Side-chain swaps in a nanobody against hydrogenase maturation protease

The surface this nanobody covers on hydrogenase maturation protease centres on a helix near the target's C-terminus, where charged side chains lie among leucines, and extends to neighbouring strands and loops. All structures and binding effects here are computed rather than measured, and may be mistaken.

Target sequence: MSGDAHGRVLVAGIGNIFLGDDAFGVEVVRRIDPAALPARADVADYGIRGVHLAYELLDRRHDTLIMVDAMPLDGPPGTLAVLEAEPGGGTGPPCLDGHGMHPQAVLHLLHTLGGDVERVLIVGCRPAAVTERMGLSEPVAAAVDEAVRLVTELVHEVLSDRGAEYASA

Starting nanobody: EVQLVESGGGLVKPGGSLRLSCAASGFTLSNSSMAWFRQAPGKEREFVSKITVLGRIYYADSVKGRFTISRDNAKNSLYLQMNSLRAEDTAVYYCARYDYVGDDVTLIWGQGTLVTVSS

Predicted structure:
Amino acid sequence: MSGDAHGRVLVAGIGNIFLGDDAFGVEVVRRIDPAALPARADVADYGIRGVHLAYELLDRRHDTLIMVDAMPLDGPPGTLAVLEAEPGGGTGPPCLDGHGMHPQAVLHLLHTLGGDVERVLIVGCRPAAVTERMGLSEPVAAAVDEAVRLVTELVHEVLSDRGAEYASA
Amino acid sequence: EVQLVESGGGLVKPGGSLRLSCAASGFTLSNSSMAWFRQAPGKEREFVSKITVLGRIYYADSVKGRFTISRDNAKNSLYLQMNSLRAEDTAVYYCARYDYVGDDVTLIWGQGTLVTVSS
């Protein structure tokens, strides 16, 4: 490998902490130790501040955006999935209606402002309850640690530039 | 508890085919990078194939074109389709999960399934 021209990745926690399981993304990024991630990874809690996220992406050069968010998914509450979204917005992956920031709206705003990002991933969790309460439901709370692991693995995968992967036994 | 259970090994003639399975429990298989390794008698365990969370697939040069890794999310299972088998493919085959903790990674192993290729 000739160089280390790695891009940067932004991990953005999304959601309204006053709406039950809609706080999932914020809780996940709160538990990520930034010092435990590779140097080209940034992690931040954006809550429902989608305009701030869009302007952050406009001002900074990140190749990959990983959004962590509660979303409608097949499977029981607490189910995690990784989805890839169109960088320009439009009809993105399903998202919860109601309050807060929608991933496709952030991407649409970024595009409208003349910015871009090469790759957009979403780590989603199926909520049990999106109600006017603070705190995650038990099944969603139980998924947070695995979500931290999954986000960490995705950060490493997107920053990797290796062609073949080997590990010692 | 994370568990990986391999099956599908057996005795096969050179040129034959086998399909190995790895049933995962305690985690969602598609949310981890997963791999097959093998260990021939008297040799060190060696990489065979890997599929990542985002679906990138890697093969060791010795098996490329003959082996195919895949996964089935509904069955939470990893597979290795082995075609055009050769005597040097004789080994215990292990399913492995890449487990990231911070900036470290460790491998979680299954118990293995024996593949014997002989005339």

Numbering runs sequentially along each chain, not by an antibody scheme. Each variant is made from and compared with the baseline, the best design so far.

If the CDR2 swap Val53Ile were made, would binding to the target suffer?

Result: No, it is predicted to hold steady, and the baseline keeps valine. Both side chains touch target Glu153 and Leu154. Isoleucine trades target Leu150 for Val82 and adds a backbone hydrogen bond to Glu157, so the extra carbon seems to fit without net benefit.

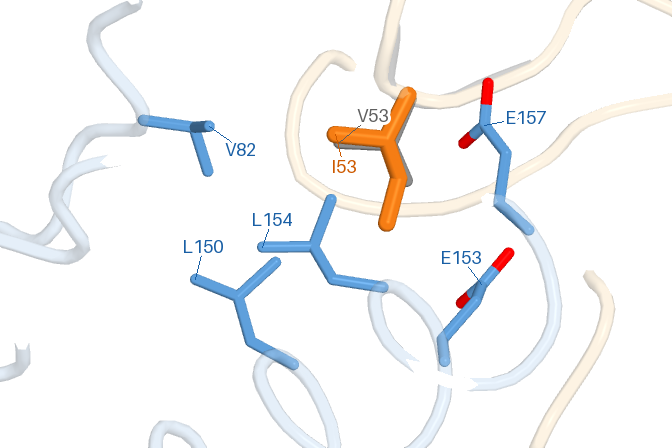
Val53Ile near target Val82, Leu150 and Leu154, with the old side chain gray, the new one orange and target residues blue. In every panel, a dashed line is a polar contact in that particular model; some don't hold up in repeat predictions, and the text doesn't count them.

How do Asp103Tyr and Leu107Asp, together in CDR3, affect recognition of the target?

Result: Predicted recognition suffers greatly, and neither swap is kept. Binder residue 103 exchanges a backbone hydrogen bond with target Ala36 for contact with His156, while binder Arg97 loses its salt bridge to target Glu146. Binder residue 107 has no lasting contact in either form, but the swaps' effects cannot be separated.

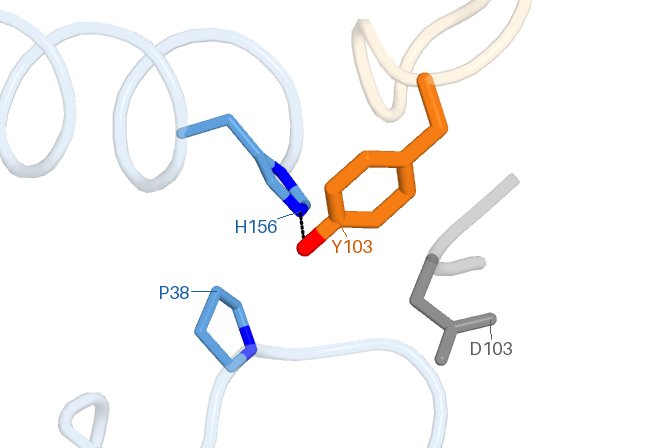
Asp103Tyr near target Pro38 and His156, with the old binder laid onto the new pose.

Can Thr52Asn in CDR2 be regarded as beneficial for engaging the target?

Result: No, it is predicted to be highly detrimental, so threonine stays. Both residues touch and hydrogen-bond to target Glu157. That glutamate gains binder Ser33, Lys50 and Tyr100 as partners, but loses its packing and backbone hydrogen bond with binder Leu54. How Glu157 is held may matter more than how many partners it has.

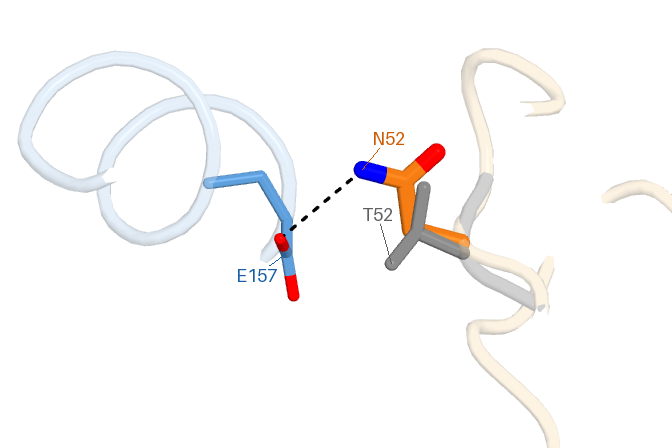
Thr52Asn beside target Glu157.

Is binding preserved in the CDR2 variant Tyr58His?

Result: Yes, predicted binding is essentially preserved, and the baseline is unchanged. Tyrosine rests against target Glu165, whereas histidine finds no regular partner, suggesting that this contact contributes little.

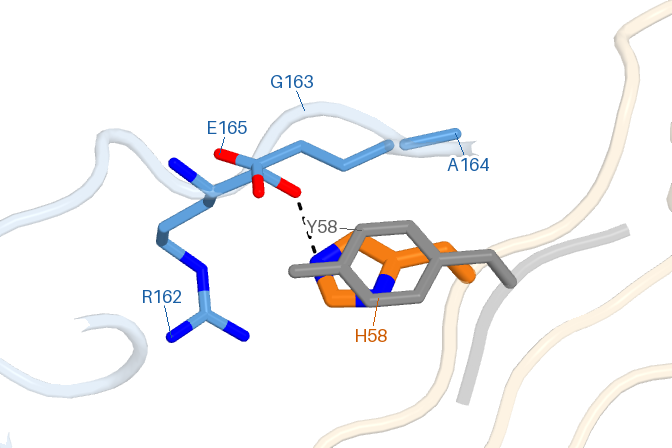
Tyr58His beside target Arg162 through Glu165.

If Leu54Gly in CDR2 and Asp103Glu in CDR3 were made together, would binding suffer?

Result: Yes, predicted binding suffers severely, and both are dropped. In the baseline, binder Leu54 nestles against target Leu121, Leu154 and Glu157, and binder Asp103 bonds backbone to backbone with target Ala36. The variant cannot be placed reliably, so its contacts are unknown. Losing a hydrophobic anchor is a plausible cause, but Glu103 could also be responsible.

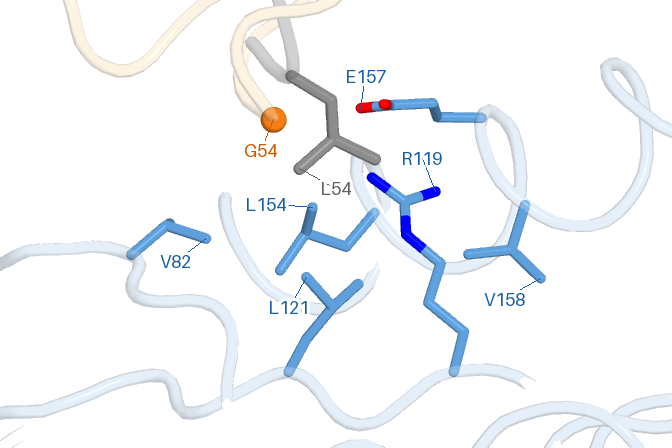
Leu54Gly among target Leu121, Leu154 and Glu157.

What does Tyr100Ala in CDR3 do to recognition of the target?

Result: Modelled recognition suffers, and the swap is set aside. Tyrosine lies against target Glu153 and His156, while alanine touches Thr152 and His156. Target Glu153 also loses contact with binder Val53 and a backbone hydrogen bond from binder Ser33, so a looser hold on this glutamate may explain the decline.

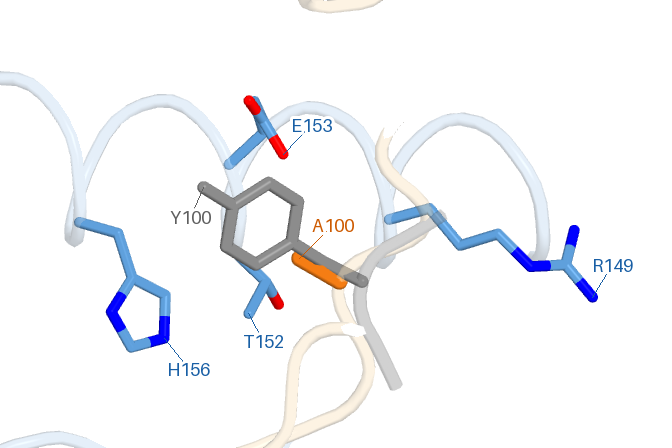
Tyr100Ala near target Thr152, Glu153 and His156.

Does Tyr58Asn in CDR2 count as beneficial for engagement?

Result: No, it is predicted to be inconsequential, and the baseline stands. Asparagine touches target Glu165 as tyrosine does, and binder Val105 picks up target Tyr166. An aromatic ring appears unnecessary at this position.

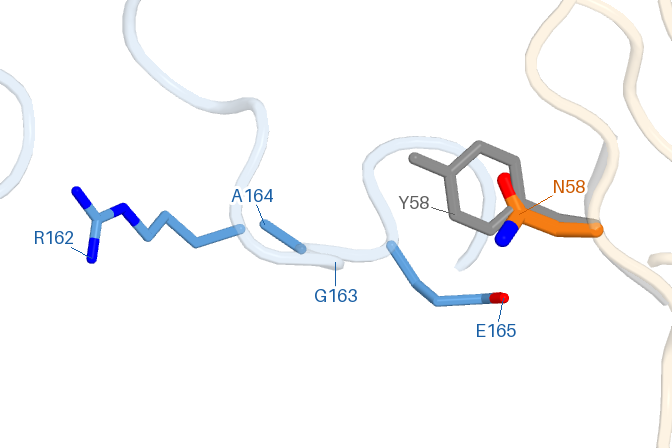
Tyr58Asn alongside target Arg162 through Glu165.

Is binding preserved when Asn31Phe in CDR1 is combined with Val53Ile in CDR2?

Result: It is preserved and improved in the prediction, and this variant becomes the baseline. Binder Phe31 gives up asparagine's hydrogen bond to the target Leu80 backbone and lays its ring against Leu80 and Glu146 as well as Leu150. Binder Ile53 keeps valine's contacts and adds a backbone hydrogen bond to target Glu157.

Elsewhere, binder Thr28 bonds to target Glu146 as binder Arg97 releases it. Binder Asp99 forms a salt bridge with target Arg149, though close to the like-charged Glu153, which loses its bonds to binder Ser33. Since Val53Ile alone changes little, the gain probably comes from the ring covering the leucines, perhaps helped by isoleucine.

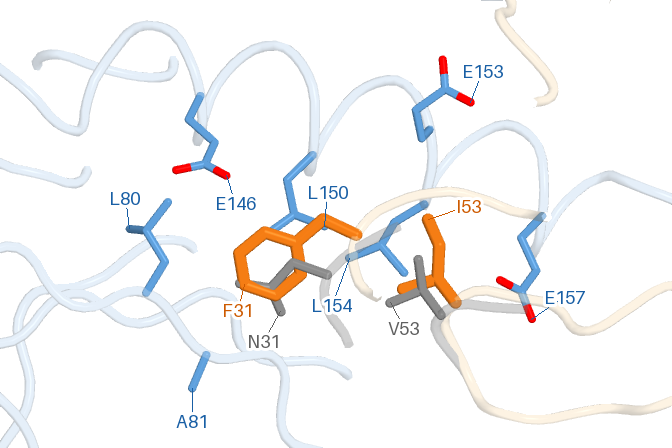
Asn31Phe and Val53Ile with target Leu80, Glu146, Leu150, Leu154 and Glu157.

Would binding suffer if Phe31Tyr in CDR1 and Ile53Val in CDR2 were made together?

Result: Yes, it is expected to suffer, so Phe31 and Ile53 stay. Tyrosine keeps the ring's packing and bonds to the target Leu80 backbone, but loses a backbone hydrogen bond to Arg149. Valine no longer reaches target Leu150, and CDR3 loses backbone bonds to target Arg149 and Glu153. This pair alone cannot apportion the loss.

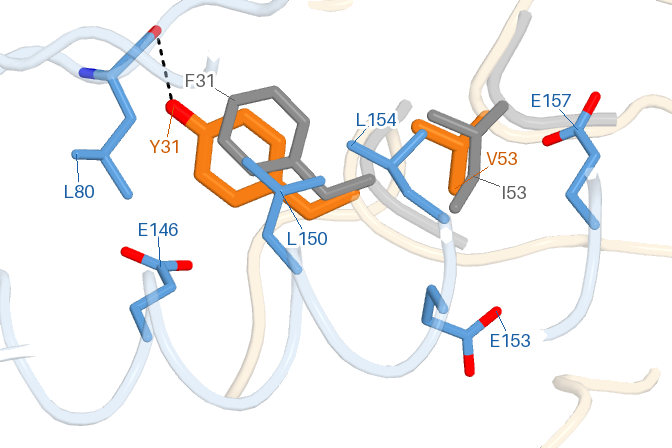
Phe31Tyr and Ile53Val with target Leu80, Leu150, Glu153 and Leu154.

How does Tyr58Arg in CDR2 affect recognition?

Result: Computed recognition suffers, and tyrosine remains. In this baseline it only grazes target Arg162, Gly163 and Ala164. Arginine finds no stable contact, and the nanobody shifts, with binder Arg56 forming a salt bridge to target Asp161. Given the earlier tolerance of histidine and asparagine, arginine's length or charge is a likelier cause than the missing ring.

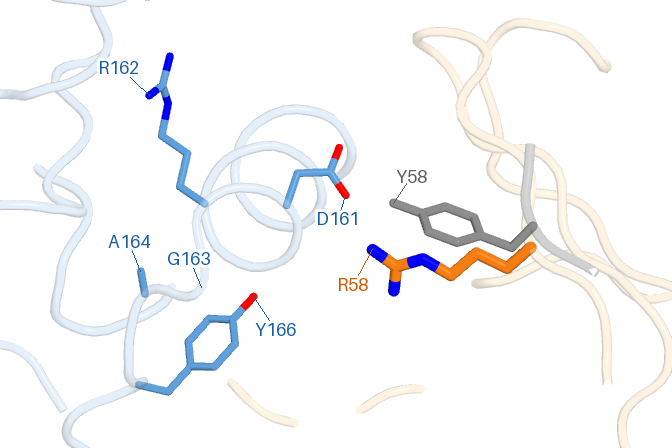
Tyr58Arg near target Asp161 through Ala164.

Can Tyr100Lys in CDR3 be considered beneficial for engagement?

Result: No, it is strongly detrimental in the prediction and is discarded. Lysine still touches target His156 but loses tyrosine's packing and backbone hydrogen bond with Glu153. Binder Tyr98 also loses its backbone bond to target Arg149. Despite its complementary charge, lysine forms no salt bridge and seems to loosen the loop's fit along the helix.

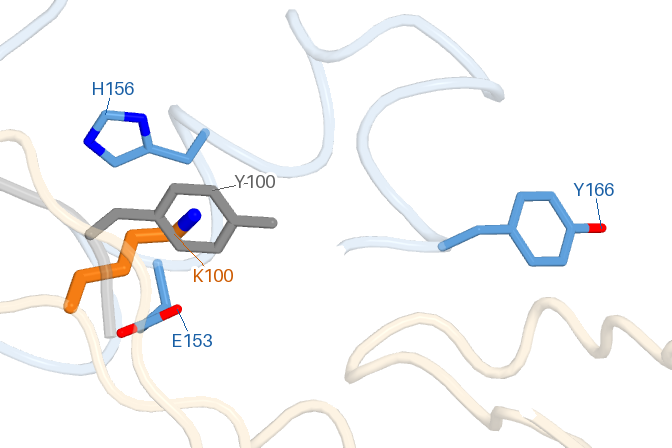
Tyr100Lys with target Glu153, His156 and Tyr166.

Is binding preserved in the CDR3 variant Asp99Arg?

Result: No, predicted binding is sharply reduced, so aspartate stays. Its salt bridge to target Arg149 disappears, and the nanobody adopts a different pose, with the new arginine paired to target Glu86. Reversing the charge probably turns attraction to Arg149 into repulsion.

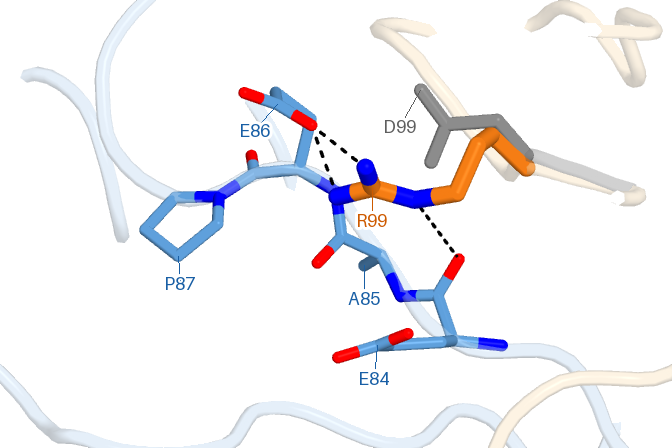
Asp99Arg near target Glu84 through Pro87, with the old binder laid onto the new pose.

If Val101Tyr were made in CDR3, would binding suffer?

Result: No, predicted binding actually improves, and Tyr101 joins the baseline. Valine merely brushes target Ala36 and His156, whereas tyrosine lies against Ala35 and Ala36 and hydrogen-bonds to Asp33. Binder Gly102 also gains a backbone bond with target Ala35. The small alanines appear to offer a shelf for a ring long enough to reach a polar partner.

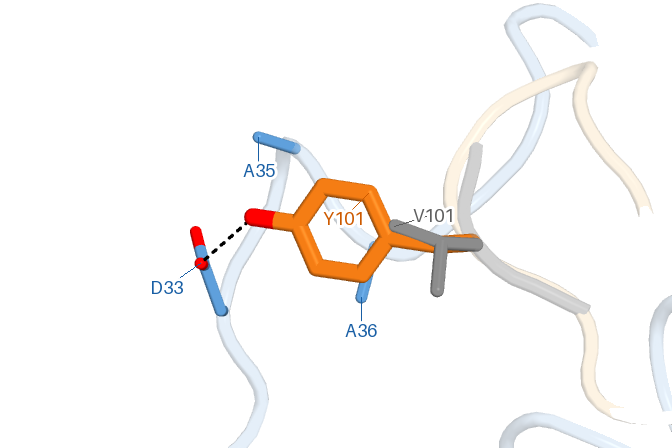
Val101Tyr beside target Asp33, Ala35 and Ala36.

What effect does Tyr100Ser in CDR3 have on recognition?

Result: Modelled recognition improves, and Ser100 is carried forward. Serine gives up the hydrogen bond that tyrosine makes to target Glu165 in this baseline, but keeps the His156 contact and the backbone bond to Glu153. It also replaces packing against Glu153 with a side-chain hydrogen bond. Alanine and lysine both lose this glutamate, so engaging it seems to matter more than size.

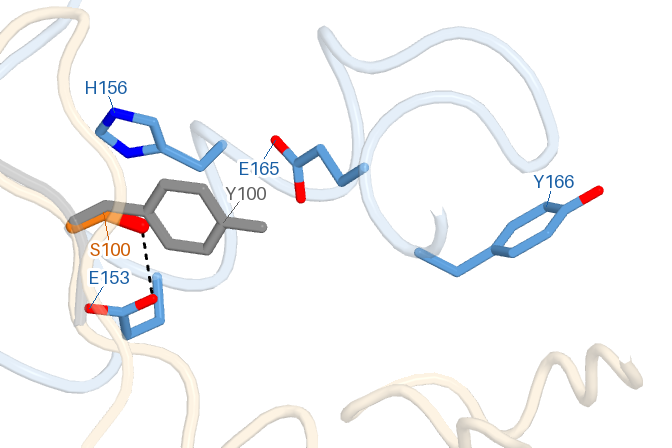
Tyr100Ser with target Glu153, His156 and Glu165.

Can the CDR1 swap Phe31Tyr, on its own, be regarded as beneficial?

Result: No, it is predicted to be detrimental, and phenylalanine stays. Both rings contact target Leu80, Glu146 and Leu150. Tyrosine adds a hydrogen bond to the Leu80 backbone, and binder Asp103 gains one to the target Ala39 backbone, so the contacts do not explain the decline. Stripping water from the hydroxyl may cost more than its bond repays.

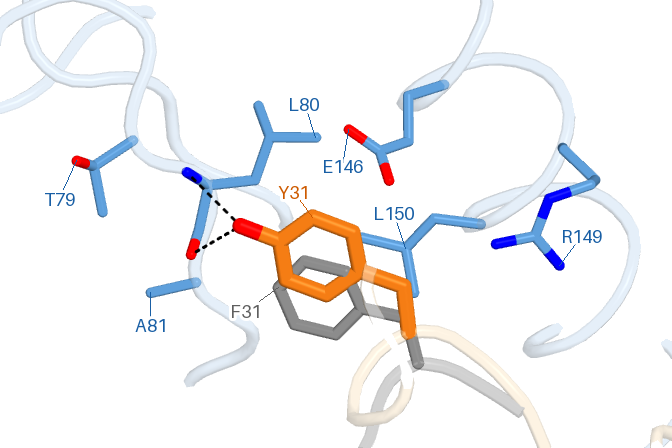
Phe31Tyr among target Leu80, Glu146 and Leu150.

Is binding preserved with Leu54Phe in CDR2?

Result: No, computed binding is reduced, and leucine is retained. Phenylalanine keeps the contacts with target Leu121, Leu154 and Glu157 and also reaches Arg119, but binder Ile53 loses touch with target Leu150. The bulkier ring may nudge its neighbour out of place.

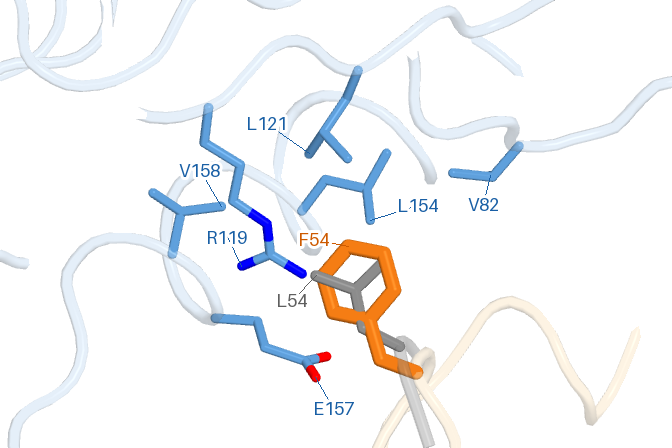
Leu54Phe among target Arg119, Leu121, Leu154 and Glu157.

Would binding suffer if Asp103Gly were made in CDR3?

Result: Yes, predicted binding suffers greatly, and aspartate remains. Aspartate only skims target Pro38 and Ala39, and glycine makes equally faint contact with Ala36 and His156. However, target Arg149 loses its hydrogen bonds with binder Ser32 and Tyr98 and its packing with binder Arg97. Aspartate may support a loop shape that flexible glycine cannot maintain, which would also fit the losses in both paired variants that replace it.

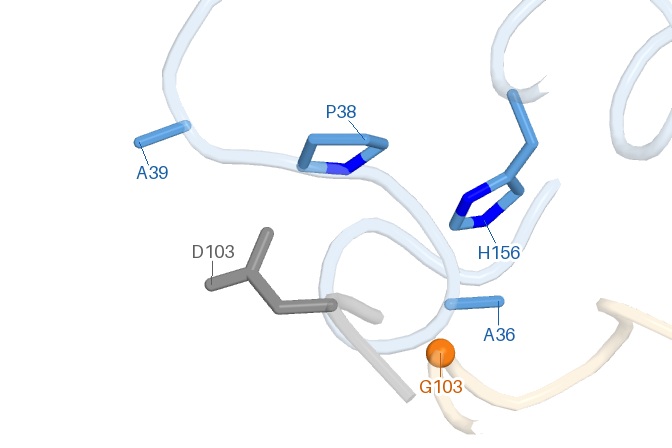
Asp103Gly near target Ala36, Pro38, Ala39 and His156.

The best design overall carries Asn31Phe, Val53Ile, Tyr100Ser and Val101Tyr. It is predicted to bind far better than the starting nanobody, with a confidently modelled interface.

Final sequence: EVQLVESGGGLVKPGGSLRLSCAASGFTLSFSSMAWFRQAPGKEREFVSKITILGRIYYADSVKGRFTISRDNAKNSLYLQMNSLRAEDTAVYYCARYDSYGDDVTLIWGQGTLVTVSS

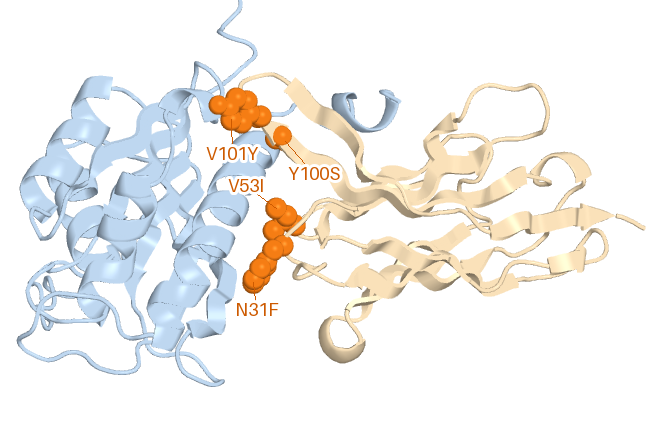
The whole final complex, with the target pale blue, the binder pale orange and the side chains that differ from the start as orange spheres.

The predictions favor a binder that covers this target's leucines with well-fitted hydrophobic side chains: phenylalanine at 31 against target Leu80 and Leu150, isoleucine at 53 against Leu150 and Leu154, and leucine at 54 against Leu121 and Leu154. Tyrosine at binder position 101 extends the interface to target Asp33, Ala35 and Ala36.

For the charged residues of the helix, they favor short polar partners: binder Thr52 for target Glu157, binder Asp99 for target Arg149, and binder Ser100 for target Glu153. They also favor keeping binder Asp103, although it makes little direct contact.

The binder swaps they disfavor include positive charge at 58, 99 or 100, a ring hydroxyl at 31, asparagine at 52, phenylalanine at 54, alanine at 100 and glycine at 103. A new contact seldom appears to pay when it disturbs the existing hold on target Arg149, Glu153 or Glu157.